# A nanobody against the strand surface of a Dcp1-like protein

The site on this target, a Dcp1-like decapping family protein from Helotiales, poses a problem of mixed chemistry. Its strands and short loops set aromatic rings beside glutamates, asparagines and lysines, so a binder has to cover nonpolar surface while accommodating groups that are costly to take out of water.

The target sequence is: MTPRKPRQRQNHPGPSQLHQVQASDYDTETPILGPAPPTRTNEELNLSVLRRYHPSIKKITSLAASATMYMFSLESKTWEKLPIEGTLFVCELLPSPTTGAEDHCIVVLNRKGLNNIIHDFSEMNNVEINGEYLYWTVEKSETVGGTPVAKAYGIYIHDDETGTRVANQSEILKNWKKTQATMLDVQTIESMVENHGSGEPQGPQSQIPTSQVEAQGGRRLSITDLFGAR

The starting binder, a nanobody of 122 residues, is: EVQLVESGGGLVQPGGSLRLSCAASGFEFSFSILSWVRQAPGKGLEWIGEIVLFGGTNYNPSLKSLVTISRDNSKNTLYLQMNSLRAEDTATYYCTAADILTSLVGLDALYWGQGTTVTVSS

Folding the sequences together gives this model.
């Protein structure tokens, strides 16, 4: 009883008790890593796991016990639920070794499979909050041997009694805006050109995707097909 | 309030070129799929083409060599460049926008402009 920390006993009504709810979500995953002695905080254990995926992670600035990932399909023109659901971490990164600029990342550690979400805020072109969802786009300038990858993501952050959804949405948007402002200050005009890439990869050659299905045949669309909201 | 306002229509000679603009407001333009549609006098609607979030375009095959759709997200503006215009290109031209942020909650959010008229005549 004496042990751990005086504050833990005095913190009866505090958010520290939310810690037990979180622990029920993680107990099966963390006991393997941590010994029984409480020589580490949950944050230290989380950081050790996170750094295996993203070594530049400096600290966790916010988290949510559960988040669900979505991606917009240009082929179907619909949002598709990804098989990615798990703990959301918003993390500060160590400064860039080349520019010294600070950055953040979003991590979703997937409980449903092997694929996680890990996106640096410097790679995110737009961020918007709309209702219960936060959205962002990623345009990576290149992949191995390929065209640039461009994707739109949505995240549903599961709320709780402490306001976890809004807190994480605000943390993401706030720090993304800081990252954008810092990139303009540090990188100069040429970085803006580099961020746009050549600006032409999304040009006429992209008419190849089979996402033309809406107007395939290409003759006429009914007014009903085009007339949505009123 | 969502608004789409077309401009740049008017009288043009056969063989000429014209660029139409569509100024947008009231939604997140960069999270939208945009299109051009036209209606010749006494005819039905004809889809011209679309441009998706990242600048990919799809065109009506019969018009593909004559038109180019582009977007400028910094100006919230959609463009239609038309070349080698002929009398059959005389029509009212409309822009449309599908806001993908509302579609995740199951809302149909297809918006229409009021149109701009193009007349191709000697």
């Amino acid at each position: 009883m004496t042990p751990r920390k005086p504050r833990q006993r005095q913190n009866h009504p505090g958010p520290s008790q939310l810690h037990q709810v979180q622990a029920s979500d993680y107990d099966t995953e963390t006991p393997i890593l941590g010994p029984a002695p409480p020589t580490r905080t949950n944050e230290e254990l989380n950081l050790s796991v996170l750094r295996r995926y993203h070594p530049s992670i400096k600290k966790i600035t916010s988290l949510a016990a559960s988040a669900t990932m979505y991606m917009f399909s240009l082929e179907s023109k619909t949002w598709e639920k990804l098989p990615i659901e798990g703990t959301l971490f918003v993390c500060e990164l160590l400064p860039s070794p080349t520019t010294g600029a600070e950055d953040h990342c979003i991590v979703v550690l997937n409980r449903k499979g092997l694929n996680n979400i890990i996106h640096d805020f410097s790679e995110m072109n737009n961020v918007e909050i709309n209702g219960e969802y936060l959205y962002w786009t990623v345009e990576k300038s290149e992949t191995v041997g390929g065209t640039p990858v461009a994707k739109a993501y949505g995240i549903y952050i599961h709320d709780d009694e402490t306001g976890t959804r809004v807190a994480n949405q605000s943390e993401i948007l706030k720090n993304w805006k800081k990252t954008q402002a810092t990139m303009l200050d540090v990188q100069t005009i040429e970085s803006m050109v580099e961020n746009h890439g050549s600006g032409e990869p999304q040009g006429p050659q992209s008419q190849i995707p089979t996402s033309q299905v809406e107007a395939q045949g290409g003759r006429r669309l009914s007014i009903t097909d085009l007339f949505g909201a009123r | 309030e969502v608004q789409l306002v077309e401009s740049g229509g008017g009288l043009v000679q056969p063989g000429g070129s014209l660029r139409l603009s569509c100024a947008a407001s009231g939604f997140e333009f960069s999270f939208s799929i945009l299109s051009w549609v036209r209606q010749a006098p006494g005819k039905g609607l004809e889809w011209i083409g679309e441009i998706v979030l990242f600048g990919g375009t799809n065109y009506n095959p019969s018009l593909k060599s004559l038109v180019t759709i582009s977007r400028d997200n910094s100006k919230n503006t959609l463009y239609l460049q038309m070349n080698s215009l002929r009398a059959e290109d005389t029509a009212t031209y409309y822009c449309t926008a599908a806001d993908i942020l509302t579609s995740l909650v199951g809302l149909d959010a297809l918006y229409w402009g009021q149109g701009t008229t193009v007349t191709v005549s000697s």

No binding measurements enter this review; every structure and outcome is predicted. Numbering runs sequentially along each chain and follows no antibody scheme. Each round makes one edit to the parent, meaning the best design so far.

## CDR3 and the aromatic surface

Round 1 changes I to F at position 100, in the binder's CDR3. The prediction is that this makes a far looser binder than the parent. The isoleucine rests against target F72 and W79, and its backbone hydrogen bonds to W79. With phenylalanine, no reliable pose emerges. A ring might seem a natural partner for these aromatics, but it may be too bulky to fit while the backbone bond holds.

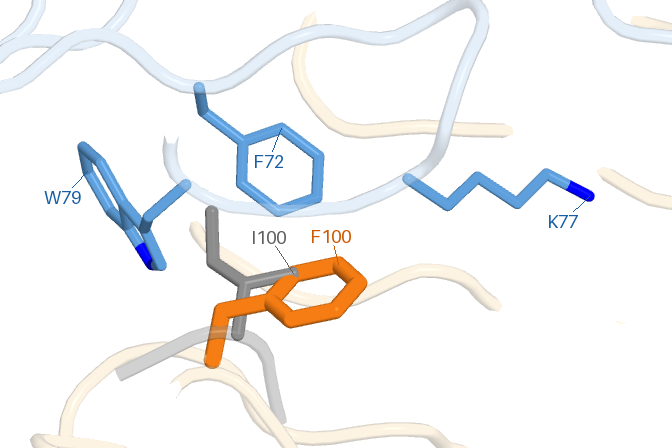
I to F at position 100 is shown with target F72, K77 and W79, the old side chain in gray, the new in orange and the target residues in blue. Here and below, any dashes link polar atoms that lie close in one sampled model; only those that persist from model to model count as bonds in the text.

Round 2, V to R at position 105 in CDR3, is expected to leave the binder far better able to bind the target. The valine has no consistent contact. In a different pose, the arginine hydrogen bonds to target N130, lies along N130, G131 and Y133, and forms a salt bridge with E132. Its length and positive charge probably let it anchor CDR3 to this acidic turn. The edit is carried forward.

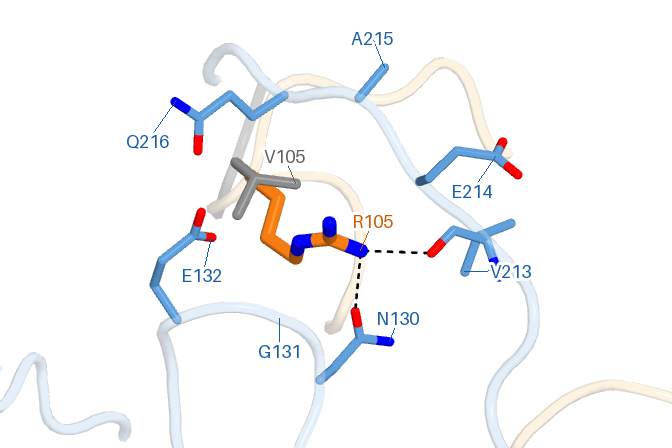
V to R at position 105 is shown with target residues including N130, G131 and E132.

Introduced into CDR1 in round 3, I to V at position 33 gives a predicted affinity that is severely compromised. In the starting design, the isoleucine contacts target F72 and K77, whereas the valine variant cannot be placed with confidence. Valine is only one carbon smaller, which suggests that reach matters here as well as hydrophobicity.

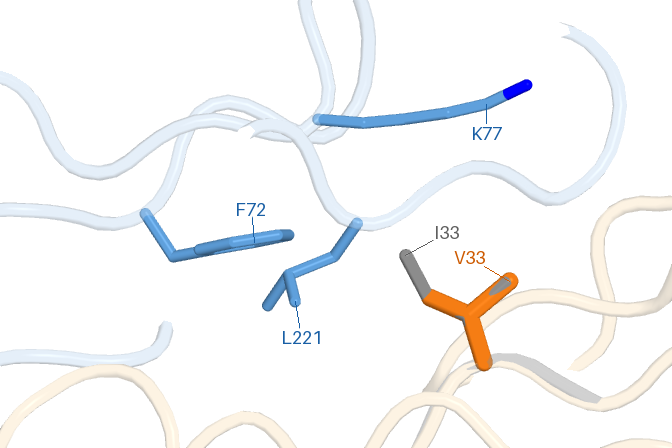
I to V at position 33 is shown with target F72, K77 and L221.

Round 4 brings G to W at position 106 in CDR3, and computed affinity falls steeply relative to the parent. The glycine only grazes target G217 and G218, and the variant has no dependable binding mode. So light a contact explains little. The loop may need glycine's backbone freedom, or it may lack room for an indole.

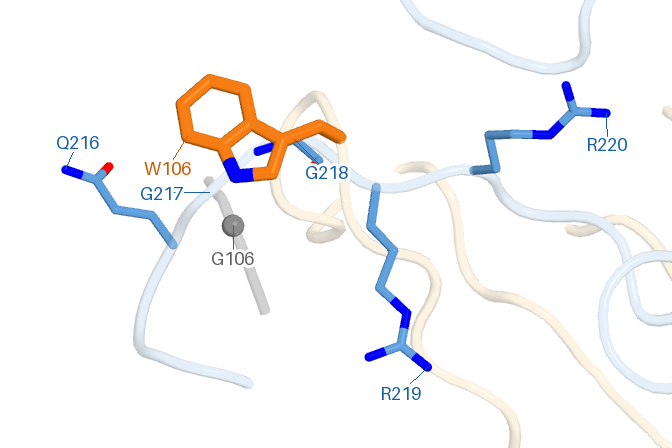
G to W at position 106 is shown with the target stretch from Q216 to R220.

Taken on its own in round 5, L to I at position 104 in CDR3 is predicted to disfavor binding strongly. Both side chains meet target Y70, W79, Y133 and Y135, but the pose shifts. Binder S103 loses its hydrogen bond to target W79, and binder R105 loses its packing against target N130 and its salt bridge to E132. Branching nearer the backbone seems to displace the neighboring loop residues.

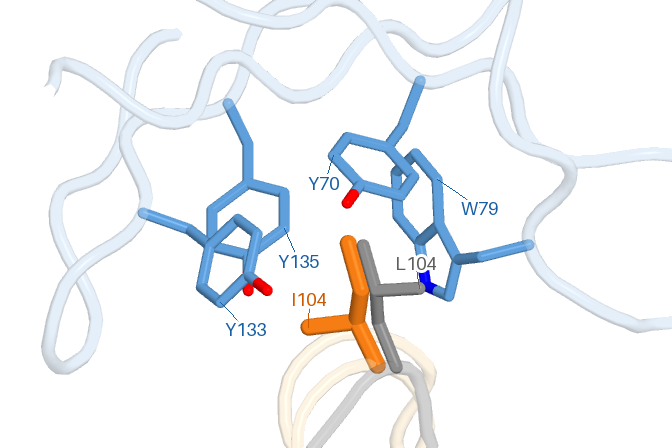
L to I at position 104 is shown with target Y70, W79, Y133 and Y135.

## CDR2 and the middle of CDR3

In round 6, V to N at position 52 in CDR2 gives an affinity estimated to be higher than the parent's. Valine and asparagine both lie against target L74, a loop residue, and the pose shifts. The contacts do not explain the gain, although a small polar side chain could suit a partly exposed position. N52 joins R105 in the parent.

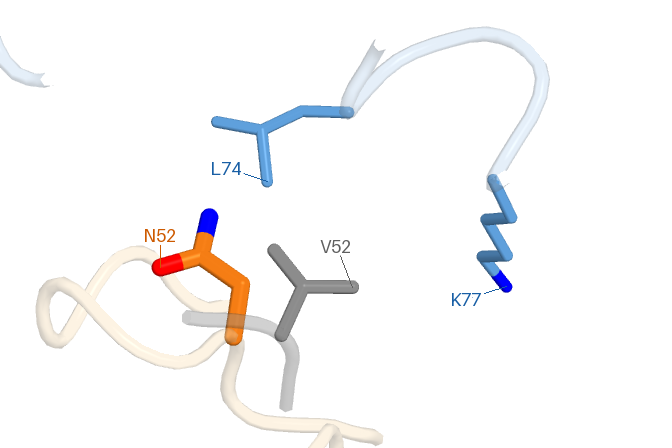
V to N at position 52 is shown with target L74 and K77.

Round 7, T to V at position 102 in CDR3, is predicted to make the binder neither tighter nor looser. Either residue only brushes target N130, so the threonine hydroxyl seems to contribute little. The pose moves and binder S103 loses its hydrogen bond to target W79, without evident net cost. The parent keeps T102.

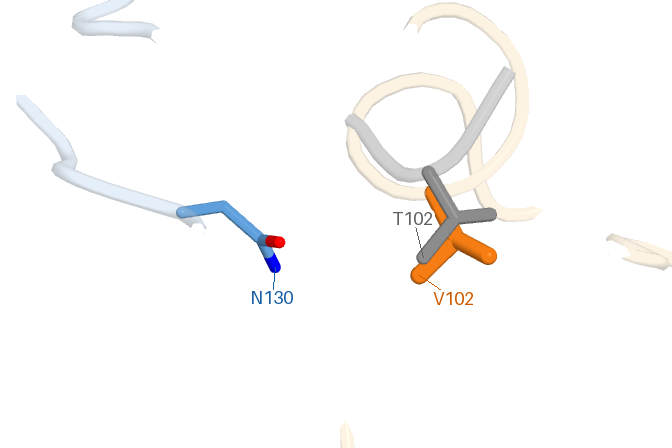
T to V at position 102 is shown with target N130.

The round 8 variant, F to K at position 54 in CDR2, is expected to be far less able to bind. The phenylalanine spreads across target L74, T137, E139, A150, K151 and A152, while the lysine variant finds no convincing pose. Lysine could in principle pair with E139, but a flexible charged chain is probably a poor substitute for a ring covering the nonpolar parts of this patch.

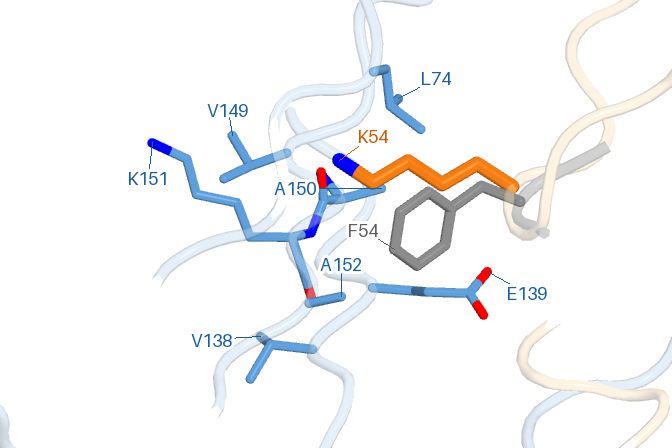
F to K at position 54 is shown with target residues including L74, E139, A150, K151 and A152.

Introduced in round 9, I to N at position 100 sharply reduces modelled affinity. The parent's CDR3 packing against target F72 and W79, with its backbone bond to W79, gives way to an uncertain placement. An amide probably pays to shed water beside these rings and gains little back. Together with the phenylalanine result, this suggests a need for both nonpolar character and a particular shape.

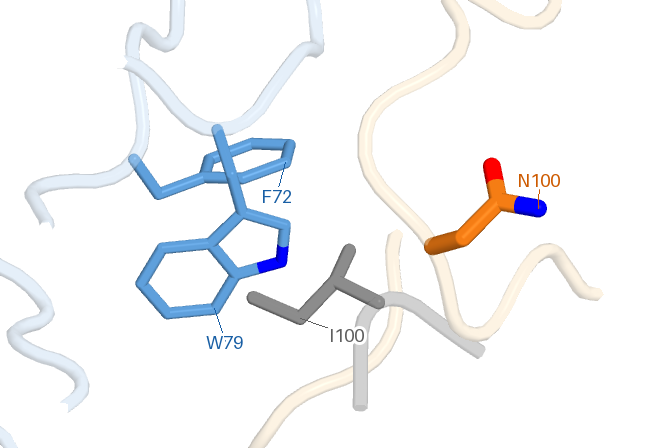
I to N at position 100 is shown with target F72 and W79.

Round 10 makes the edit F to V at position 54, and predicted affinity drops far below the parent's. The pose shifts, and of the broad target patch under the phenylalanine, valine reaches only A150. Hydrophobicity alone appears insufficient at this CDR2 position, where the area covered also seems to count.

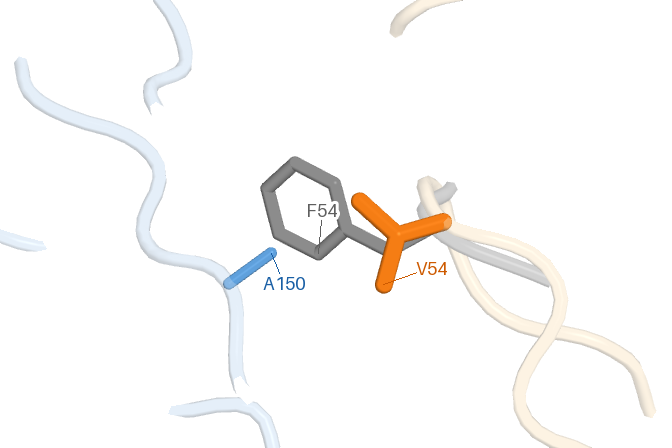
F to V at position 54 is shown with target A150.

Round 11 repeats L to I at position 104, now on the parent carrying N52, and the edit is predicted to disfavor binding, though less severely than before. Contacts with target Y70, W79, Y133 and Y135 persist, but in the shifted pose binder R105 no longer lies against target N130 and G131. In both backgrounds, the cost seems to pass through neighboring residues.

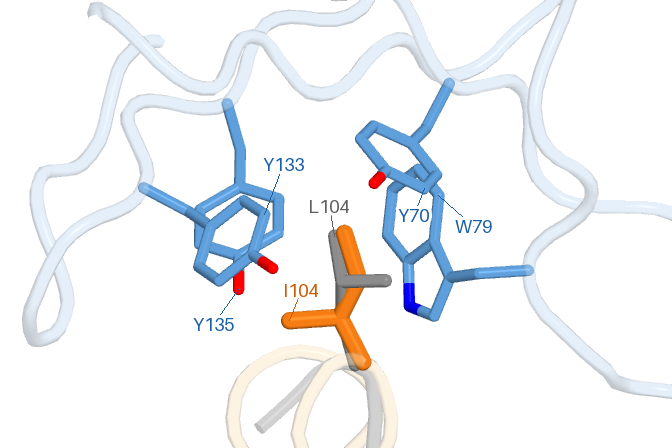
L to I at position 104 is drawn with target Y70, W79, Y133 and Y135.

With R to F at position 105 in round 12, affinity is estimated to be lower than the parent's. The arginine's hold on target N130, G131, E132 and Y133 is replaced by a glancing contact with T78. As the pose moves, binder L101 trades its backbone hydrogen bond to target Y135 for one to N130. Binder F54 loses contact with target E139, and binder S103 its bond to target W79. A ring offers neither charge nor hydrogen bond donors, which probably explains why bulk does not suffice here.

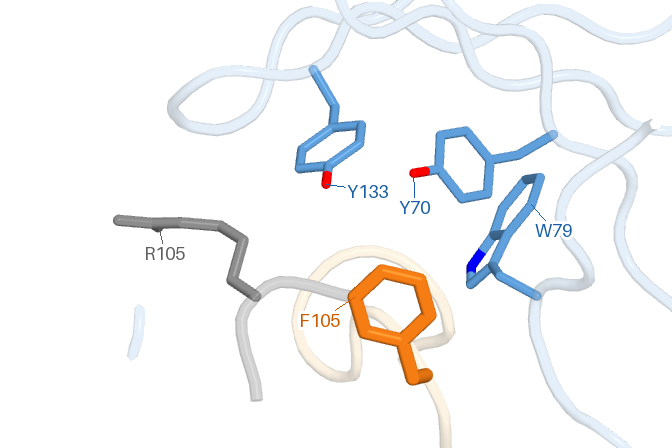
R to F at position 105 is shown with target Y70, W79 and Y133.

In round 13, F to P at position 54 makes a far looser binder than the parent, by prediction. The ring's coverage of target L74 and the strands around T137 and A150 is replaced by no trustworthy pose at all. Proline, like valine, offers much less surface, and its constrained backbone may also distort CDR2.

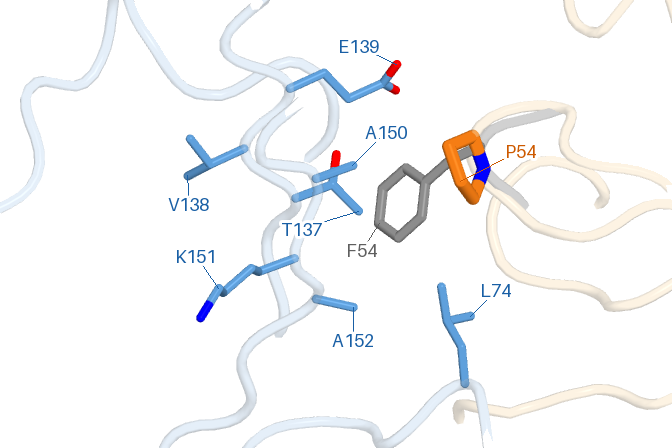
F to P at position 54 is shown with target L74, T137 to E139 and A150 to A152.

## CDR1 and the flanks of the loops

Round 14, E to K at position 28 in CDR1, is expected to leave the binder about as able to bind as before. The glutamate sits against target E128 despite their like charges. Lysine keeps that contact and forms a salt bridge, while the shifted pose brings binder L110 onto target L226. Water may screen this charge pair enough that reversing it matters little. The parent keeps E28.

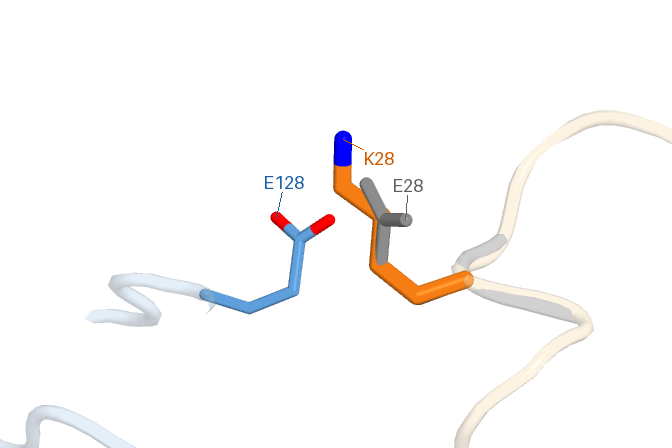
E to K at position 28 is shown with target E128.

Introduced near the start of CDR3 in round 15, A to F at position 98 gives an improved predicted affinity. The alanine makes no lasting contact, whereas the phenylalanine reaches target F72 in an adjusted pose. It plausibly extends the nonpolar cover that binder I33 and I100 give the same ring. The edit is carried forward.

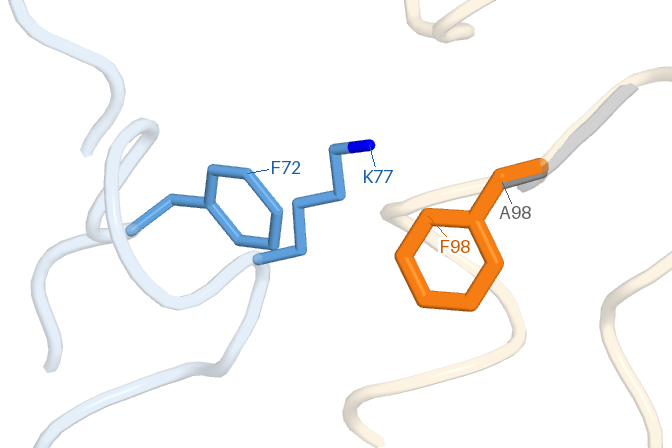
A to F at position 98 is shown with target F72 and K77.

Round 16 brings T to V at position 57 in CDR2, and computed affinity roughly matches the parent's. The pose shifts, but neither side chain engages the target consistently, so exchanging a hydroxyl for a methyl group probably has little to act on. The edit is not kept.

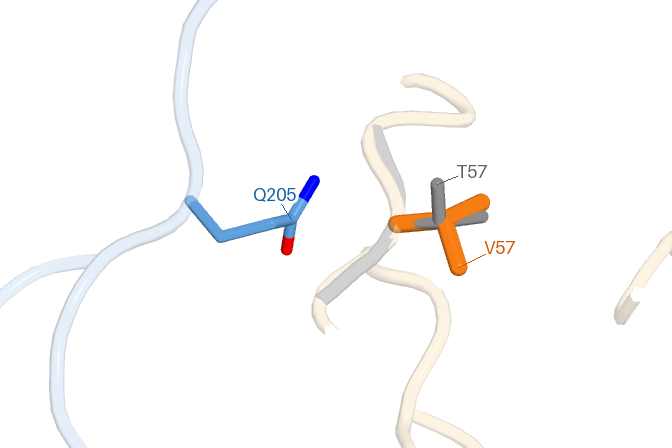
T to V at position 57 is shown with target Q205.

## The interface as a whole

The best design combines V to N at position 52, A to F at position 98 and V to R at position 105. It is predicted to bind far better than the start, with a confidently modelled interface.

Its sequence is: EVQLVESGGGLVQPGGSLRLSCAASGFEFSFSILSWVRQAPGKGLEWIGEINLFGGTNYNPSLKSLVTISRDNSKNTLYLQMNSLRAEDTATYYCTAFDILTSLRGLDALYWGQGTTVTVSS

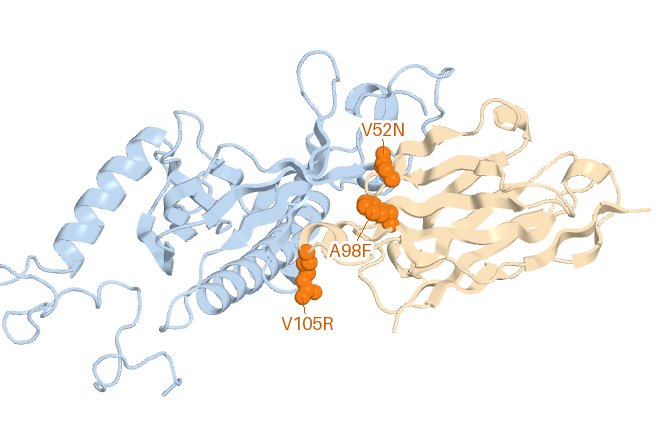
The whole final complex is shown with the target in pale blue, the binder in pale orange and the side chains that differ from the start as orange spheres.

The predictions favor closely fitted nonpolar side chains over the target's aromatics. Binder I33, F98 and I100 gather on target F72, while binder L104 meets target Y70, W79, Y133 and Y135. Binder F54 supplies a broad ring for the patch around target L74 and A150. Binder F31 and L101 also contact target Y135, and binder E50 pairs with target K77, though no round tests these positions.

At the polar margins, the predictions favor arginine at binder position 105, facing target N130 and E132, and asparagine over valine at binder position 52. The edits at binder positions 28, 57 and 102 make little predicted difference, even where a salt bridge is added. The binder changes they argue against are shortening I33, giving up the ring at 54, making 100 aromatic or polar, moving the branch point at 104, removing the arginine at 105 and replacing G106 with something as large as tryptophan.